Researcher: The target is the TPR repeat-containing protein slr0751 from Planktothrix pseudagardhii, possibly just one domain: MHQLKRYEEALMAYDKALEIQKKDYLVWYNRGNALYNLGRYQDAIASYDEAIYQQMNHAESWYSRGNAFVNLKQYPEAISSYDKALQYHPDYKAAIQAKEQAEKQIQDVNINLNSTFE

The starting design is an 89-residue minibinder: MSAREASLERFAEFAVRVVRGELSAREARAEFEELLEELGPERIGEALKELLRRAKDEDARQRVEYMIASWREYVLRLRVRRLKRIEEQ

Where does it sit?

Modeller: Mostly its fourth helix lies across target helices bearing Y53, R65 and E77, and reaches the target's C-terminal tail. Binder helix 2 rests near target D49, E50 and Y53. Every structure and binding outcome here is computed, not measured.

Researcher: With the starting design as the reference, what do the binder mutations R72A, E73D, R77L and V80P do?

Modeller: Computed binding goes down sharply, and the pose shifts. Binder positions 73 and 77 lose their salt bridges to target R65 and E77, and position 80 leaves target P76. Proline may also distort helix 4, but the causes can't be separated.

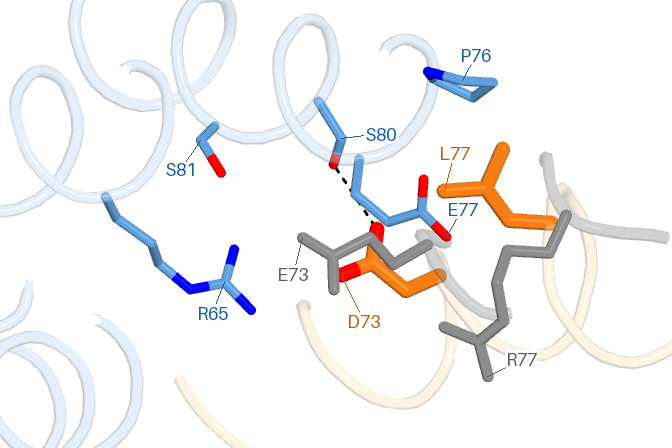
E73D and R77L near target R65, P76, E77 and S80, with old side chains gray, new ones orange and target residues blue. In every panel, a dashed line is a polar contact in that particular model; the text goes by what most predictions agree on, which may be fewer bonds.

Researcher: What about A28G, Y66R, E73Q and R77Q?

Modeller: Predicted affinity decreases greatly, and no reliable pose emerges. In the reference, binder Y66 lies against target D49, I52 and Y53, while E73 and R77 form salt bridges. Removing the ring and both charges plausibly costs too much.

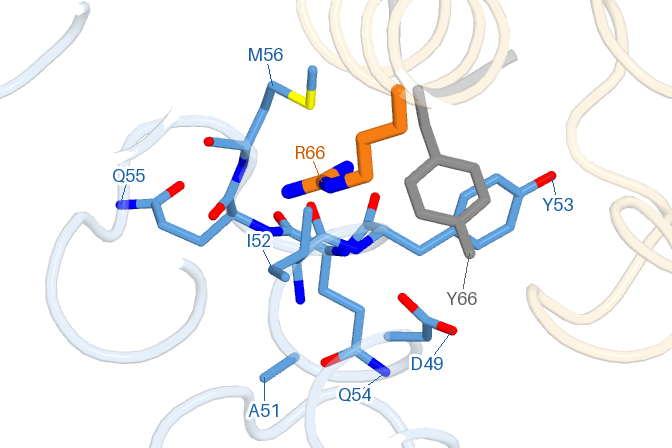
Y66R overlaid on the reference pose, near target D49, I52 and Y53.

Researcher: And Y66F with I86L?

Modeller: Computed binding is essentially unchanged, so the reference stays. Binder F66 gives up the hydrogen bond to target D49 but keeps the ring's packing, suggesting the hydroxyl is dispensable. Position 86 makes no lasting contact either way.

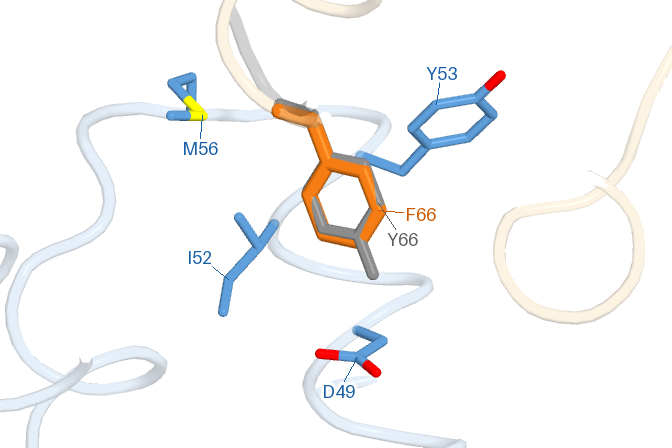
Y66F beside target D49, I52, Y53 and M56.

Researcher: Suppose Y66F comes with V18A instead.

Modeller: That variant is predicted to diminish binding. Binder F66 retains target I52 and Y53 but loses D49 altogether. Position 18, in helix 1, only grazes target Y53 before and after, so its role is unclear.

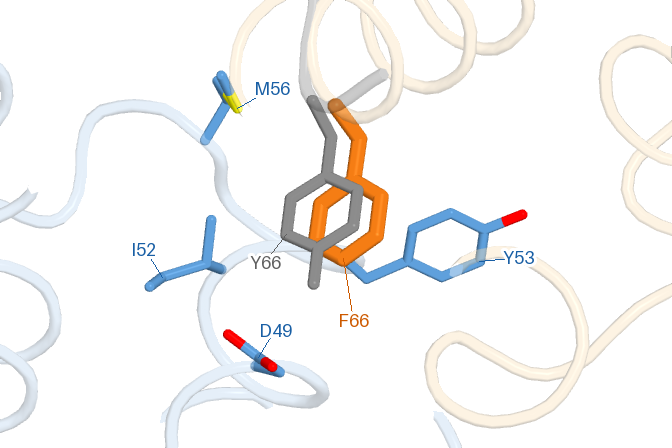
Y66F with target D49, I52, Y53 and M56.

Researcher: How do S24N and R26T fare?

Modeller: Predicted affinity increases, and this variant becomes the reference. Binder loop position 24 still just brushes target E50 and Y53, and position 26 in helix 2 brushes E50. These contacts don't explain the gain.

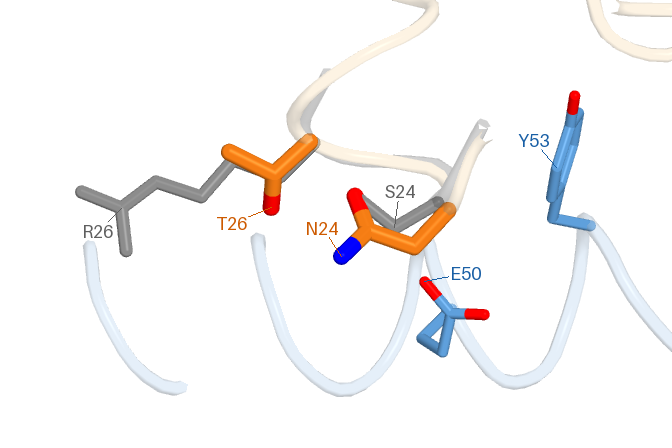
S24N and R26T near target E50 and Y53.

Researcher: What happens with L83F and K84L?

Modeller: Computed binding goes down. Late in helix 4, binder L83 nestles against target V109, whereas phenylalanine hardly reaches it, and position 84 loses its faint contact there. The larger ring may fit this spot poorly.

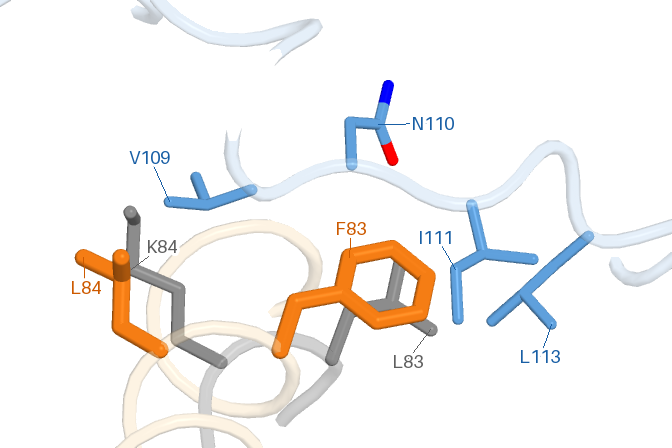
L83F and K84L near target V109, N110, I111 and L113.

Researcher: Take A28V, R29K, Y66F and R72E.

Modeller: Together they are predicted to boost binding, and all four carry into the new reference. Binder position 72 trades packing on target F117 for a salt bridge with target K84, an apt partner for glutamate. F66 adds target M56 to its contacts, and both V28 and the backbone of binder L23 engage target Y53. Binder K29 still sits near the like-charged target R65. No single mutation can take the credit.

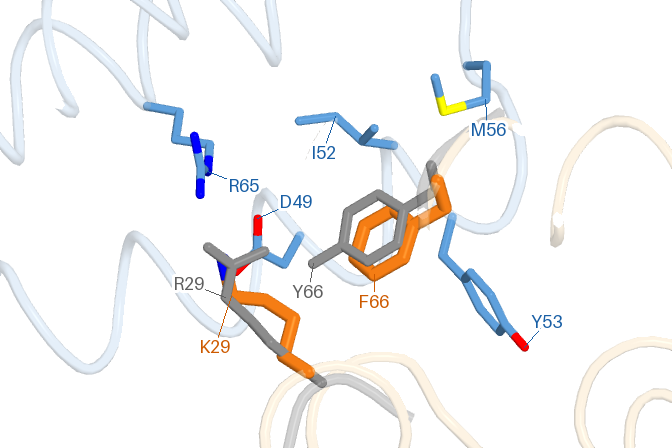
Y66F and R29K with target D49, I52, Y53, M56 and R65.

Researcher: What of I68V, A69S, E73D and R79Q?

Modeller: Predicted affinity decreases steeply. Binder V68 loses target F117, S69 loosens from target W62 and K84, and Q79 drops the hydrogen bond to the target's N112 backbone. D73 keeps its salt bridge but no longer packs against target E77 and S80. The shorter side chains probably lack reach.

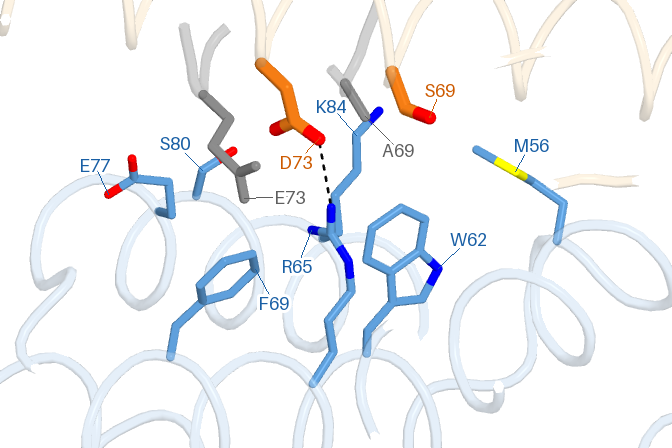
E73D and A69S near target W62, R65, E77, S80 and K84.

Researcher: And G45W, L48E, V80F and L83I?

Modeller: These are predicted to diminish binding. In helix 3, binder positions 45 and 48 lose touch with target F117, whose ring likely prefers leucine to charged glutamate. F80 keeps target P76 and I106, while I83 loses its light contact with the tail.

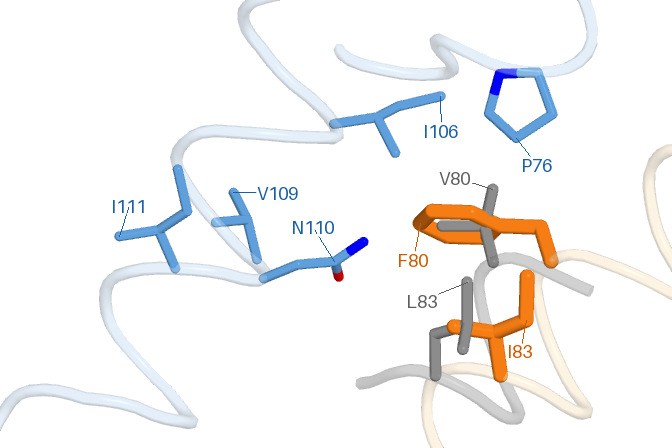
V80F and L83I near target P76, I106, V109 and N110.

Researcher: How about L23F, V28I, L48V and R63Q?

Modeller: Computed binding goes down a long way. Binder position 23 loses its backbone hydrogen bond to target Y53, and V48 no longer reaches target F117. I28 and Q63 still lie against Y53, and removing the positive charge near target K23 evidently doesn't compensate.

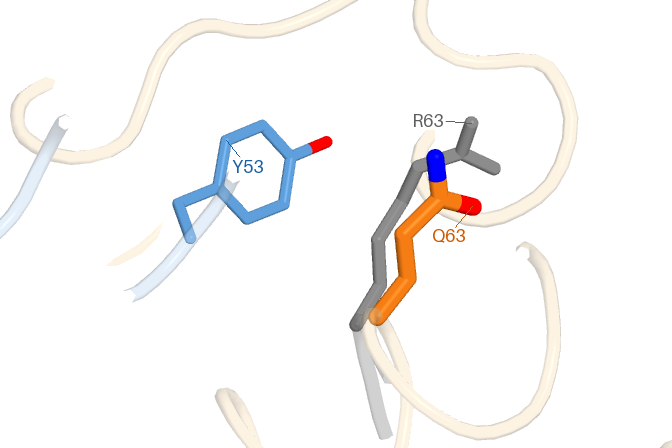
R63Q beside target Y53.

Researcher: What do E72D and V80I give?

Modeller: Predicted affinity decreases. Binder D72 keeps the charge but loses the salt bridge to target K84, presumably because it is shorter. I80 adds contact with target V109, so the lost bridge is the likelier cause.

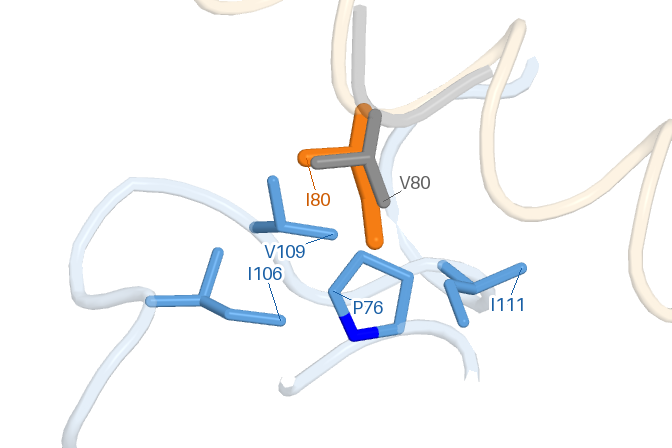
V80I among target P76, I106, V109 and I111.

Researcher: And V18A with R54E?

Modeller: Computed binding holds about steady, and the reference stays. Binder position 18 still skims target Y53, and position 54 in helix 3 has no stable target contact, though binder V80 slips off target I106. So V18A isn't consistently costly.

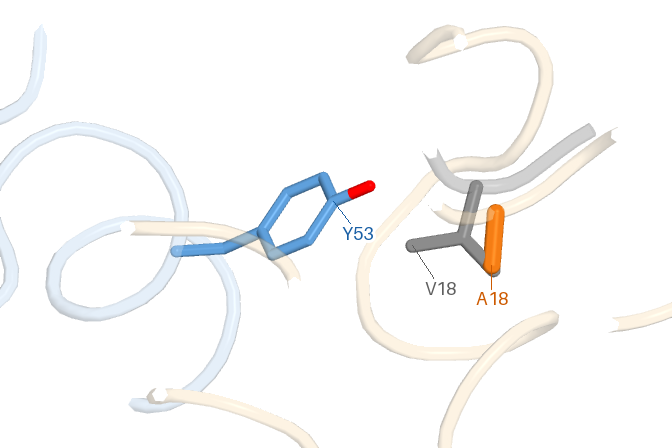
V18A near target Y53.

Researcher: What about L23Y, A25Q, K29P and E65D?

Modeller: They are predicted to diminish binding severely, leaving no trustworthy pose. In the reference, binder A25 fits against target D49, E50 and Y53, L23 hydrogen-bonds to Y53, and binder E65 touches target M56. Glutamine might crowd position 25, and proline might disrupt helix 2.

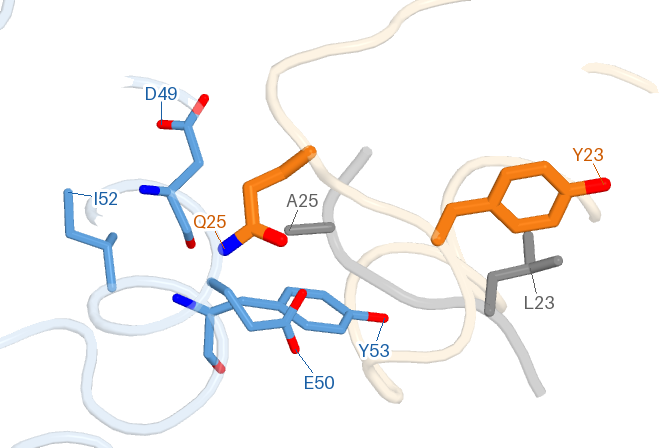
A25Q and L23Y overlaid on the reference pose, near target D49, E50 and Y53.

Researcher: Consider E65R, F66Y, A69S and E73D.

Modeller: Computed binding goes down substantially. Binder R65 keeps target M56. Y66 regains the hydrogen bond to target D49 but loses I52 and M56. S69 again loosens from target W62 and K84, and D73 loses packing despite bonding to target R65 and S80. The added hydrogen bonds apparently can't replace close packing.

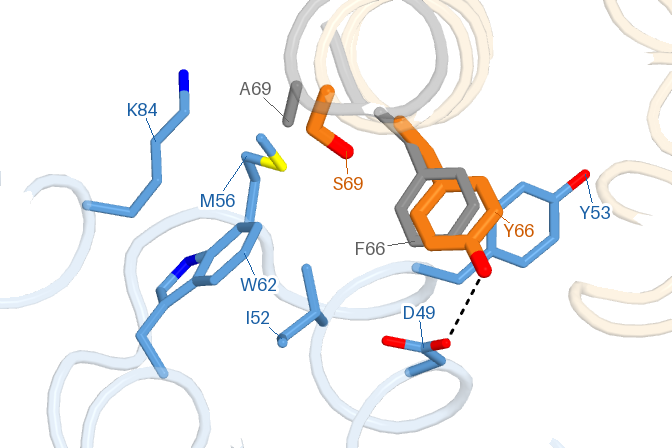
F66Y and A69S near target D49, I52, Y53, M56, W62 and K84.

Researcher: How do K49M, R63Q, A69V and E87M fare?

Modeller: Predicted affinity decreases sharply. Binder M49 loses target F117, though M87 gains target L113 and Q63 keeps target Y53. V69 still meets target W62 and K84, but binder L76 and V80 lose target I79 and I106. Its extra bulk could be nudging helix 4.

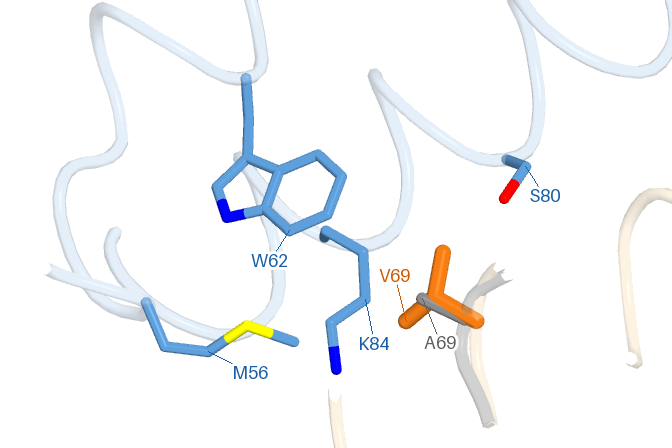
A69V near target M56, W62, S80 and K84.

Researcher: And N24I, V80A, L83E and E87Q?

Modeller: Computed binding goes down. Binder I24 stays peripheral, but A80 loses target I106 and scarcely meets P76, while E83 and Q87 leave the tail. Packing also thins at binder A69, E73 and L76. Alanine is probably too small for this nonpolar patch.

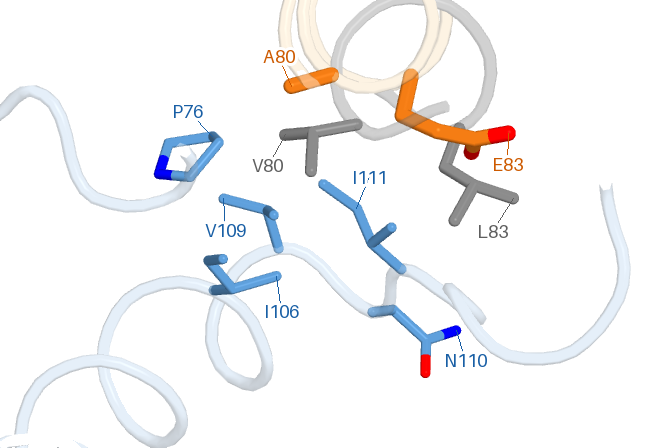
V80A and L83E near target P76, I106, V109 and N110.

Researcher: Which design is best overall?

Modeller: The one carrying S24N, R26T, A28V, R29K, Y66F and R72E, with a confidently modelled interface and predicted affinity far above the start: MSAREASLERFAEFAVRVVRGELNATEVKAEFEELLEELGPERIGEALKELLRRAKDEDARQRVEFMIASWEEYVLRLRVRRLKRIEEQ

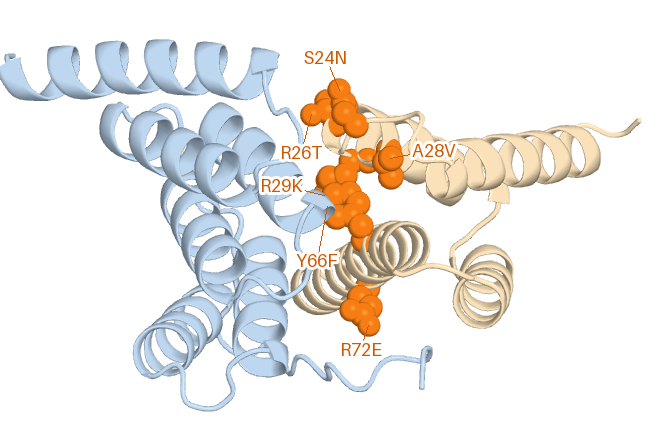
The final complex, with the target pale blue, the binder pale orange and side chains that differ from the start as orange spheres.

Researcher: What does this target want from a binder?

Modeller: The predictions favor an aromatic ring at binder position 66 against target I52, Y53 and M56, with binder L23, A25, V28 and R63 around Y53. They favor long charged side chains along helix 4: E72 for target K84, E73 for target R65, R77 for target E77, and R79 for the target's N112 backbone.

Packing comes from a small alanine at binder position 69 against target W62, from binder L76 and V80 around target P76, and from binder L48, K49 and I68 against target F117.

The predictions argue against shortening either glutamate to aspartate, putting proline in the contacting helices, replacing A69 with serine or valine, and giving up contact with target F117. Every variant combines mutations, so these preferences for individual positions remain inferences.